# Side-chain replacements in a minibinder against RecX

The target was the regulatory protein RecX from Bacteroidota.

Target sequence: MKTERAYSIEEAKRKLEGYCAYQDRCHKEVVAKLREMRMIPEAIDQIVVHLIQENFLNEERFAQSFARGKFSIKKWGRNRIVSELKQRNISKYNIATALKEIDPEDYLKTLDALAEKRLAQITERNPQKRKKKLADYLLYRGWESHLVYEKLKELVP

Starting binder sequence: DLQEELKELARLFEEIAEENGLDLYYDSEDNSATVYKNNNPFLRLYAKYVGDKIYISLLYDGDERYEAEDDEEVFKIFDKVLERFERR

Computed backbone of the complex, before any changes:
């Protein structure tokens, strides 16, 4: 169903407050949502300032929540978390802060568990092809190459 | 064996799909795997021979077809089409 009227600035503020309260958002997401609502640039700027001033929008908080969630739920490695945050125009300083949310010991334990679980699913019998399938999976999830290839040596002699 | 290759990929994709809020269904009668969002199919995978090699064919939204030689390419295609689908 097509929307028949544009949002007023106050309607857009209330909608974006809810949008941000549901889940932490980055600046890029907020601007994209407002453009989808057909807000003009001057209105977008005003609403974004409002959201920042009222602490609905905070990019450090967004980055930290993103890193925690993607690691804990989706088991992404740091490379994928960084890549996704860069795509959302998160500063290198906020990315660095976000990565601190991942406990180093938990990080390595998760890689071990993922690698062993995936290896058990691989039916390919050729050792070199098994290594490639395991590497492709772990690299896809963003695990660092040196960690991935060290794990391959341990699990696929 | 086309069926074994697709079954293995389907088991992997079942987990990946769940992580993205999607469902996967493997159909043994036509040897295909279909990925759904909110009960709407958006991606279908099947295996085929190209010469003596097995390729994975991916059909996005019923009309855009992609070919993948290995899991790395399958993953790249999946991420790309999922991003497009979620923007709709």
């Amino acid at each position: 169903m097509k929307t028949e009227r544009a949002y007023s600035i106050e309607e857009a503020k209330r909608k974006l407050e809810g949008y941000c309260a549901y889940q932490d958002r980055c600046h890029k997401e907020v601007v994209a949502k407002l453009r989808e609502m057909r807000m003009i640039p001057e209105a977008i700027d005003q609403i974004v300032v409002h959201l920042i001033q009222e602490n609905f929008l905070n990019e450090e908080r967004f980055a930290q929540s993103f890193a925690r969630g993607k690691f804990s739920i989706k088991k992404w490695g740091r490379n994928r978390i960084v890549s996704e945050l860069k795509q959302r125009n998160i500063s290198k300083y906020n990315i660095a802060t976000a990565l601190k949310e991942i406990d180093p010991e938990d990080y390595l334990k998760t890689l071990d568990a993922l690698a062993e679980k995936r290896l058990a699913q691989i039916t390919e019998r050729n050792p070199q092809k098994r290594k490639k399938k395991l590497a492709d999976y772990l690299l896809y999830r963003g695990w660092e190459s040196h960690l991935v290839y060290e794990k391959l040596k341990e699990l696929v002699p | 064996d086309l069926q074994e290759e697709l079954k293995e990929l389907a088991r992997l994709f079942e987990e990946i799909a769940e992580e993205n809020g999607l469902d996967l269904y493997y159909d043994s009668e036509d040897n295909s795997a279909t990925v759904y969002k909110n009960n709407n199919p958006f991606l279908r995978l099947y295996a085929k021979y190209v010469g003596d090699k097995i390729y994975i064919s991916l059909l996005y939204d019923g009309d855009e077809r992609y070919e993948a030689e290995d899991d790395e390419e399958v993953f790249k295609i999946f991420d790309k089409v999922l991003e497009r689908f979620e923007r709709r």

All structures and binding effects described here were predicted by computation, not measured.

## Trial 1: Glu15Tyr, Ile16Val, Phe75Gln

In the binder's first helix, Glu15 grazed target Lys117, Gln121 and Tyr137, and Ile16 rested against target Tyr140. In its second helix, Phe75 lay against target Asp136, Tyr137 and Tyr140.

The variant underperformed the starting baseline by a wide margin in silico and could not be placed reliably. Losing the ring at 75 may have cost nonpolar contact with the target's tyrosines, though no replacement was tested alone.

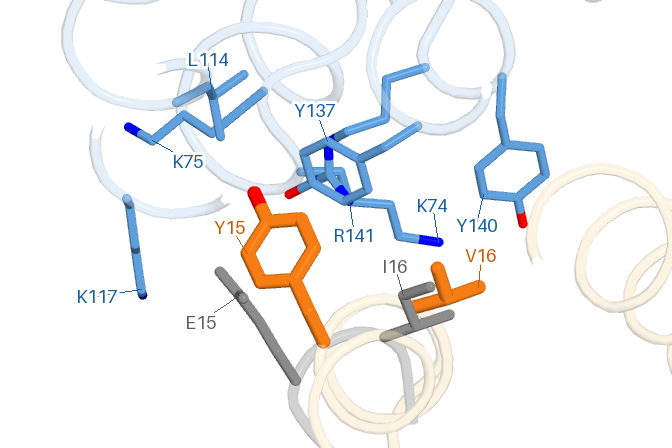
Glu15Tyr and Ile16Val overlaid on the baseline pose near target Lys117, Tyr137 and Tyr140, with old side chains gray, new ones orange and target residues blue. The close-ups each come from a single predicted structure, whose polar contacts are dashed; the description keeps to bonds found in a majority of the models.

## Trial 2: Glu4Ser, Glu72Ala

Binder Glu4, in the first helix, had no lasting target contact. Glu72, in the second, sat close to the like-charged target Asp136.

The pair was computed to be favorable and became the baseline. Ser4 remained uninvolved, while Ala72 nestled against Asp136. Relief of charge repulsion was the likeliest explanation, although a contribution from Ser4 could not be excluded.

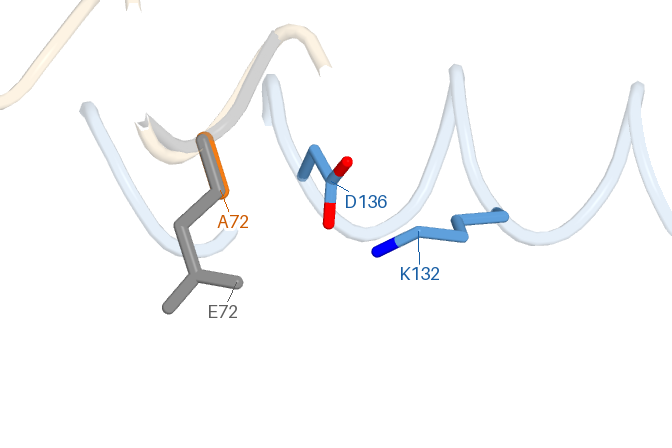
Glu72Ala beside target Lys132 and Asp136.

## Trial 3: Glu15Tyr, Ala72Ile, Asp79His

In the new baseline, binder Glu15 formed a salt bridge with target Lys117, and Ala72 touched Asp136. Asp79, in the second helix, paired with target Arg80 and both hydrogen-bonded to and leaned on Tyr140.

This combination was computed to be strongly unfavorable, with no dependable binding geometry. It removed acids that had faced basic residues and added bulk beside Asp136, either of which could have mattered.

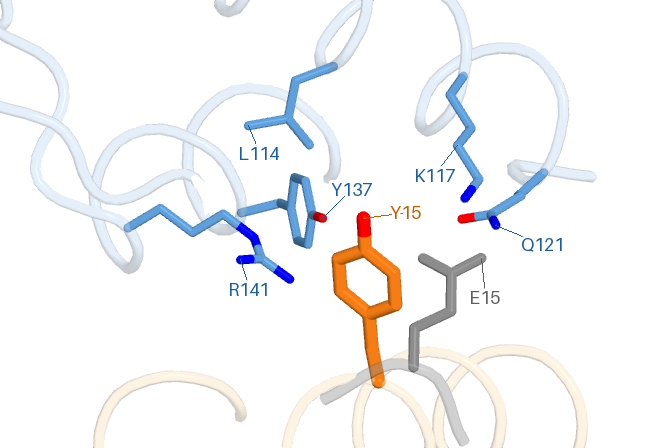
Glu15Tyr superimposed on the baseline pose near target Lys117, Gln121 and Tyr137.

## Trial 4: Glu8Asn, Glu15Tyr, Glu19Gln

These binder glutamates ran along the first helix. Glu8 bridged target Arg118 and Lys133 and hydrogen-bonded to Thr123, including its backbone. Glu15 paired with Lys117, while Glu19 paired with Arg141 and lay against Lys74.

In silico, the variant underperformed severely, and its placement was uncertain. Neutral side chains can hydrogen-bond but cannot form salt bridges, so the helix probably lost much of its attraction to this basic surface.

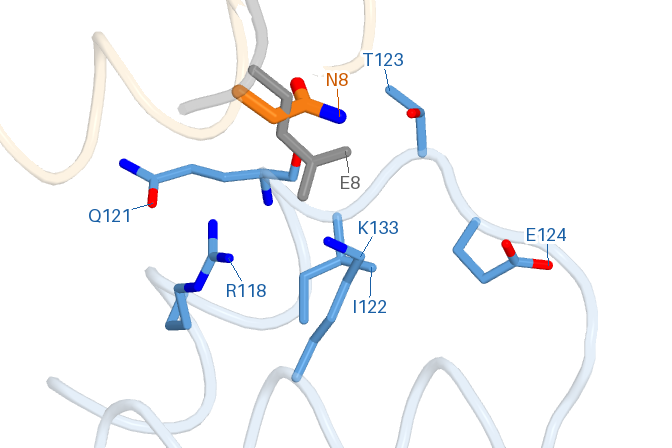
Glu8Asn overlaid on the baseline pose near target Arg118, Thr123 and Lys133.

## Trial 5: Leu12Ile, Glu15Leu

Binder Leu12, in the first helix, sat against target Arg118 and Tyr137. A turn along, Glu15 held its salt bridge to Lys117.

The replacements were computed to be very unfavorable. Ile12 touched only Arg118, Leu15 contacted Lys117, Gln121 and Tyr137, and binder Asp71 now pressed against the like-charged target Asp136. The new nonpolar contacts apparently did not compensate for the lost charge pair and the added repulsion.

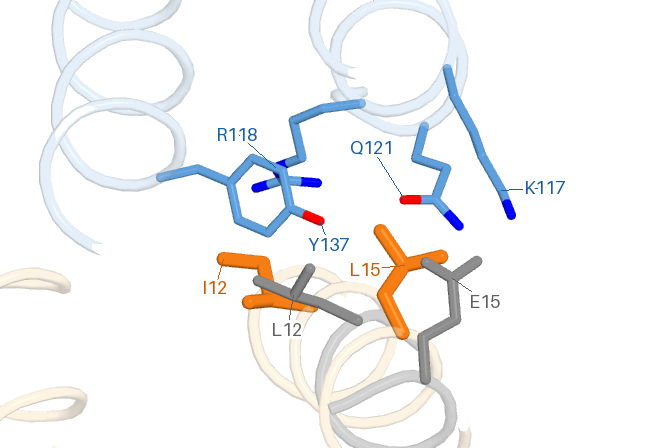
Glu15Leu and Leu12Ile with target Lys117, Arg118, Gln121 and Tyr137.

## Trial 6: Glu8Ile, Glu15Ser, Phe75Val

Binder Glu8 had engaged target Arg118, Thr123 and Lys133, Glu15 had paired with Lys117, and Phe75 had covered Asp136, Tyr137 and Tyr140.

The design greatly underperformed in silico, yielding no trustworthy complex. Isoleucine cannot reproduce a carboxylate's polar bonds, serine lacks its charge, and valine covers less surface than a ring, so the damage may have been shared.

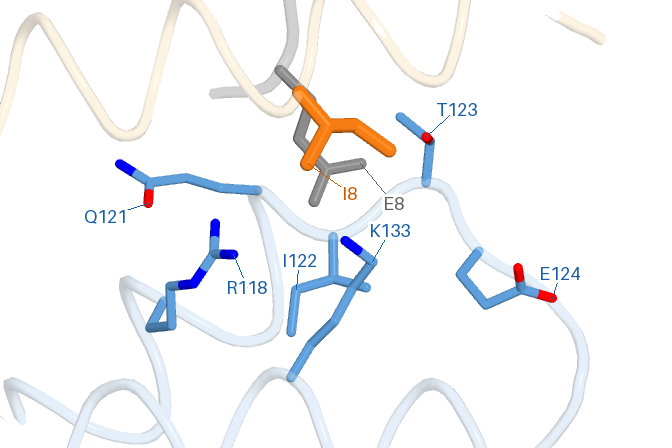
Glu8Ile superimposed on the baseline pose near target Arg118, Thr123 and Lys133.

## Trial 7: Glu8Asp, Asn39Gly

Binder Glu8 reached target Arg118, Thr123 and Lys133, whereas Asn39 lay in a loop with no persistent target contact.

The pair was computed to be roughly neutral, and the baseline was kept. Asp8 lacked the salt bridges but hydrogen-bonded to Thr123 and the backbone of Thr123 and Glu124, while touching Ile122 and Lys133. Gly39 stayed uninvolved. Binder Glu15 gained a salt bridge to Arg118 as Asp71 lost its own, Arg11 bonded to the target's Gln121 backbone, and Phe75 left Asp136. Gains and losses seemed to balance, suggesting that a shorter acid could serve at 8.

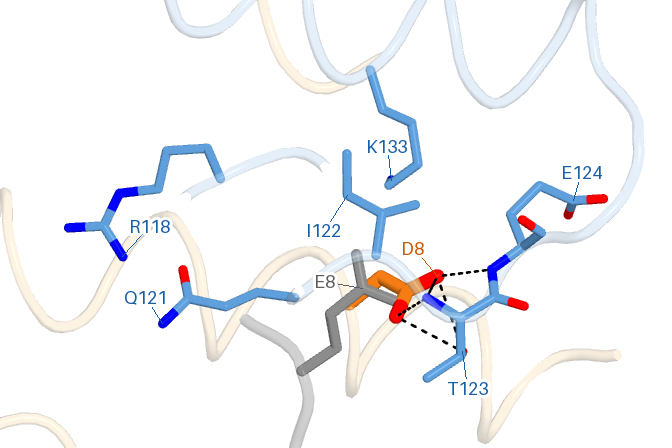
Glu8Asp with target Arg118, Ile122, Thr123, Glu124 and Lys133.

## Trial 8: Glu5Leu, Phe75Tyr, Phe78Arg

Binder Glu5, early in the first helix, formed a salt bridge with target Lys133. In the second helix, Phe75 met Asp136, Tyr137 and Tyr140, and Phe78 only brushed Tyr140.

A strongly unfavorable effect was computed, and the binder's position was unresolved. Removing an acid and adding an arginine could both have hurt against a basic surface. The effect of the added hydroxyl at 75 could not be separated from these.

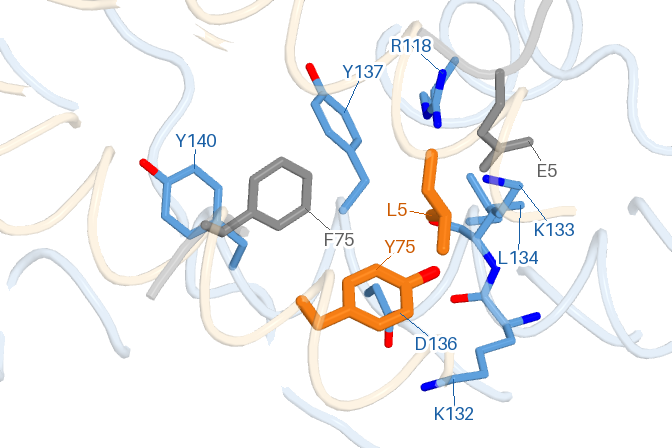
Phe75Tyr and Glu5Leu overlaid on the baseline pose near target Lys133, Asp136, Tyr137 and Tyr140.

## Trial 9: Glu8Lys, Asp70Tyr

Binder Glu8 bonded to target Arg118, Thr123 and Lys133. Asp70, in the loop before the second helix, paired with target Lys132 but also lay near the acidic Asp136.

The variant underperformed heavily in silico, without a credible docked arrangement. Lysine at 8 would have faced positive charges, and tyrosine at 70 could not keep the salt bridge, which probably outweighed any relief near Asp136.

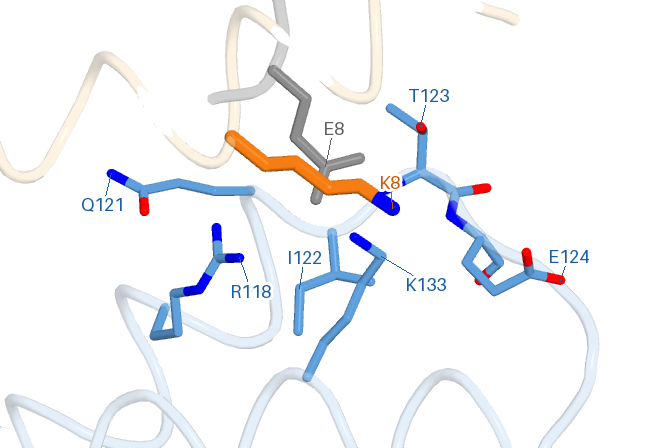
Glu8Lys superimposed on the baseline pose near target Arg118, Thr123 and Lys133.

## Trial 10: Arg11Phe, Glu19Gln, Phe75Leu

Binder Arg11, in the first helix, had no stable target partner. Glu19 contacted target Lys74 and Arg141, and Phe75 rested on Asp136, Tyr137 and Tyr140.

Together these were computed to be highly unfavorable, leaving the binding mode uncertain. Glutamine kept the length of Glu19 without its charge, and leucine kept the hydrophobicity of Phe75 without its flat ring. Either difference may have mattered.

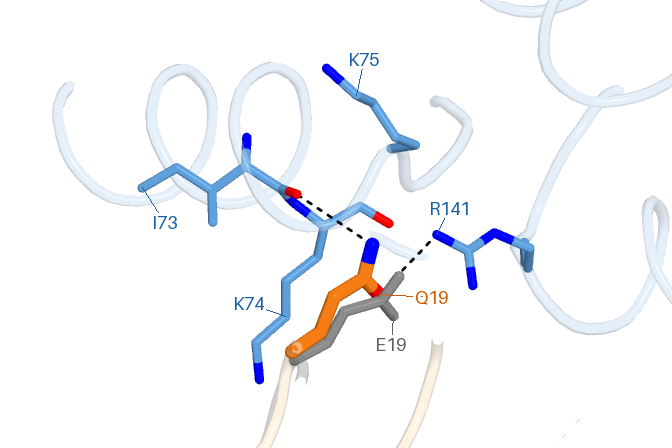
Glu19Gln near target Lys74 and Arg141.

## Trial 11: Glu8Tyr, Phe75His

Binder Glu8 tied the first helix to target Arg118, Thr123 and Lys133, while Phe75 set the second against Asp136, Tyr137 and Tyr140.

This design fell far short of the baseline in silico and had no reliable orientation. A bulky, uncharged tyrosine probably suited the polar site around 8 poorly, and histidine offered a smaller, more polar ring at 75.

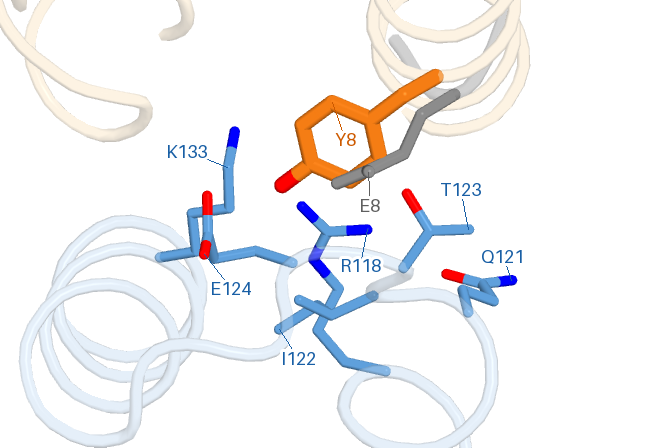
Glu8Tyr overlaid on the baseline pose near target Arg118, Thr123 and Lys133.

## Trial 12: Asn20Asp, Asn31Asp, Lys48Glu

Binder Asn20, late in the first helix, hydrogen-bonded to target Lys74. Asn31 and Lys48, in the second and third strands, made no steady contact with the target.

The variant underperformed in silico, plainly but not severely. Asp20 only skimmed Lys74, and the strand positions remained uninvolved. Binder Glu8 lost its Lys133 salt bridge and its bond to the Thr123 backbone, while Glu15 gained a hydrogen bond to target Tyr137. Extra negative charge was evidently not enough in itself, though the cause of the shifts at Glu8 was unclear.

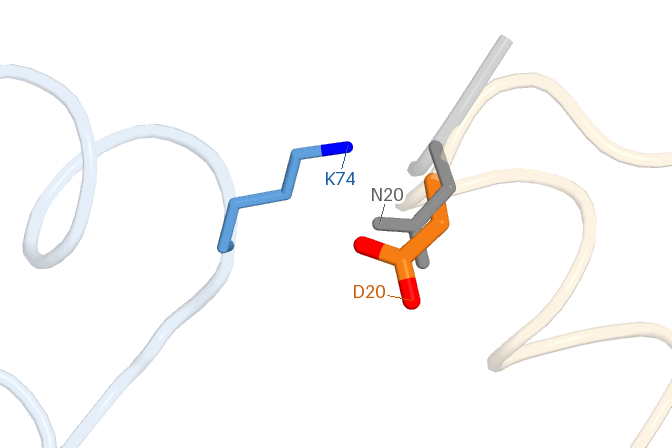
Asn20Asp beside target Lys74.

## Trial 13: Glu19Leu, Asp71Ser, Phe75Leu

Binder Glu19 met target Lys74 and Arg141. Asp71, at the start of the second helix, formed salt bridges with Arg118 and Lys133, and Phe75 lay on Asp136, Tyr137 and Tyr140.

The set was computed to be deeply unfavorable, and no convincing complex emerged. Both helices lost charge partners for the target, which, along with the missing ring, could explain the decline.

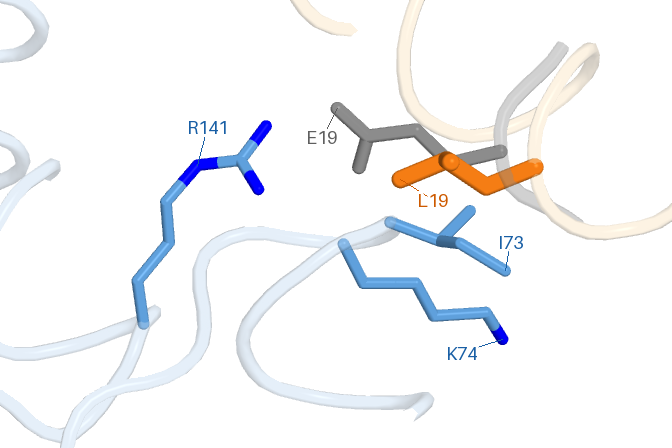
Glu19Leu superimposed on the baseline pose near target Ile73, Lys74 and Arg141.

## Trial 14: Glu15Arg, Glu19Ser

Binder Glu15 and Glu19, a helical turn apart, paired with target Lys117 and Arg141 respectively. Glu19 also touched Lys74.

In silico, the pair underperformed by a large margin and left the docking ambiguous. Arginine at 15 probably turned attraction to Lys117 into repulsion, while serine at 19 was short and uncharged.

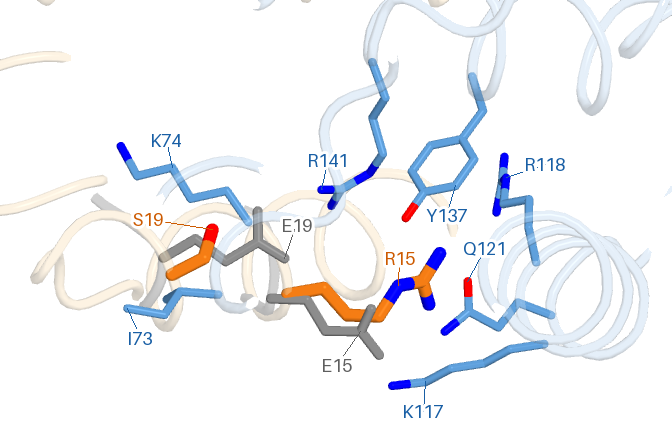
Glu19Ser and Glu15Arg overlaid on the baseline pose near target Lys74, Lys117 and Arg141.

## Trial 15: Asp70Asn, Phe75Met, Phe78Ile

Binder Asp70 paired with target Lys132 near Asp136. Phe75 contacted Asp136, Tyr137 and Tyr140, and Phe78 lay at the fringe of Tyr140.

These replacements were computed to be sharply unfavorable, with no well-defined placement. The lost Lys132 salt bridge may have contributed, as may the removal of both rings, which could also have disturbed the binder's own packing.

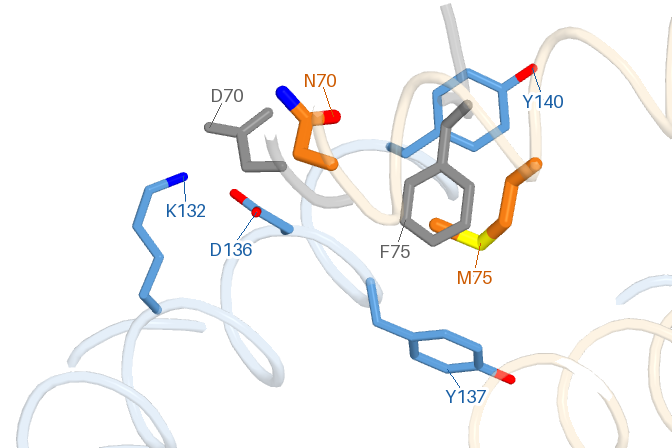
Phe75Met and Asp70Asn near target Lys132, Asp136, Tyr137 and Tyr140.

## Trial 16: Ile16Thr, Glu19Leu, Phe78Tyr

Binder Ile16 lightly touched target Tyr140 and Arg141, and Phe78 grazed Tyr140. Glu19 rested on Lys74 and paired with Arg141.

The variant substantially underperformed in silico, and its pose was doubtful. Losing the Arg141 salt bridge was a plausible cause, consistent with the other replacements of Glu19, though the added polarity at 16 and 78 could also have counted.

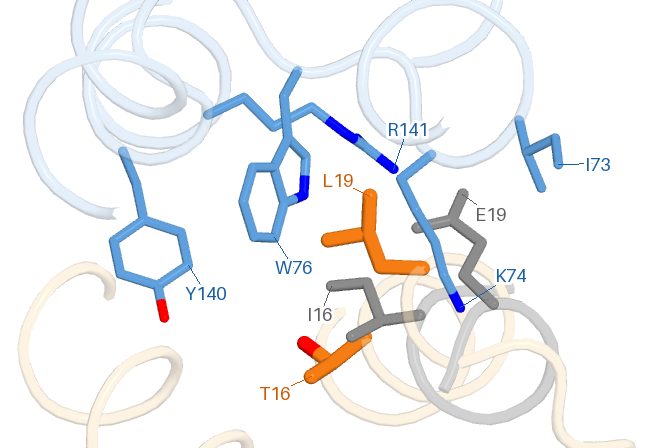
Glu19Leu and Ile16Thr near target Lys74, Tyr140 and Arg141.

## Trial 17: Leu12Gly, Glu15Asp, Phe75Tyr

Binder Leu12 lay against target Arg118 and Tyr137, Glu15 paired with Lys117, and Phe75 covered Asp136, Tyr137 and Tyr140.

This design outperformed the baseline by a wide margin in silico and replaced it. The Gly12 backbone hydrogen-bonded to target Gln121, as did Asp15, which kept the Lys117 salt bridge. Tyr75 retained the old ring's contacts. Binder Glu8 exchanged its Arg118 salt bridge for a hydrogen bond from its own backbone, and gained contact with Ile122 and a bond to the Glu124 backbone.

Smaller residues at 12 and 15 may have let the first helix settle closer while preserving its charge, but no replacement could be credited alone. The presence of Tyr75 here suggested that the loss in trial 8 owed more to its companions there.

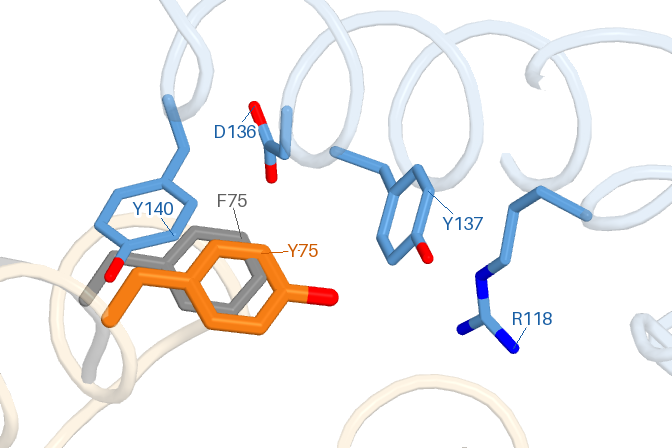
Phe75Tyr with target Arg118, Asp136, Tyr137 and Tyr140.

## The resulting design

The best design came from trial 17 and carried Glu4Ser, Leu12Gly, Glu15Asp, Glu72Ala and Phe75Tyr. It far outperformed the start in silico, and its interface was predicted with confidence.

Final binder sequence: DLQSELKELARGFEDIAEENGLDLYYDSEDNSATVYKNNNPFLRLYAKYVGDKIYISLLYDGDERYEAEDDAEVYKIFDKVLERFERR

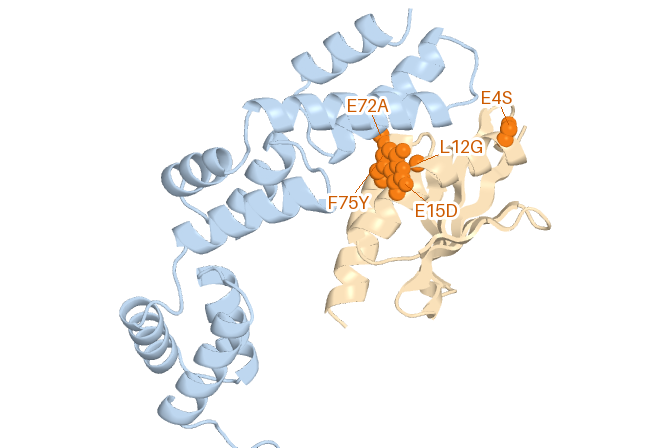
The whole final complex, with the target pale blue, the binder pale orange and side chains that differ from the start as orange spheres.

## What the predictions favored against RecX

The predictions favored two binder helices presenting acids to the target's basic residues. On the first, Glu5 and Glu8 met Lys133, Asp15 met Lys117, and Glu19 met Arg141. On and just before the second, Asp70 met Lys132, Asp71 met Arg118 and Lys133, and Asp79 met Arg80. Binder position 8 also bonded to the target's Thr123–Glu124 loop and tolerated either acid.

Between these charges, the favored design placed a phenylalanine-sized ring at 75 and Ile16 against target Tyr137 and Tyr140, glycine at 12 beside Gln121, neutral Asn20 at Lys74, and a small, uncharged residue at 72 beside Asp136.

The predictions argued against neutralizing or reversing the paired acids, especially at 8, 15 and 19, against anything but phenylalanine or tyrosine among the residues tried at 75, and against an acid at 72 or indiscriminately added negative charge. Because every trial combined replacements, these preferences remained inferences from the overall pattern.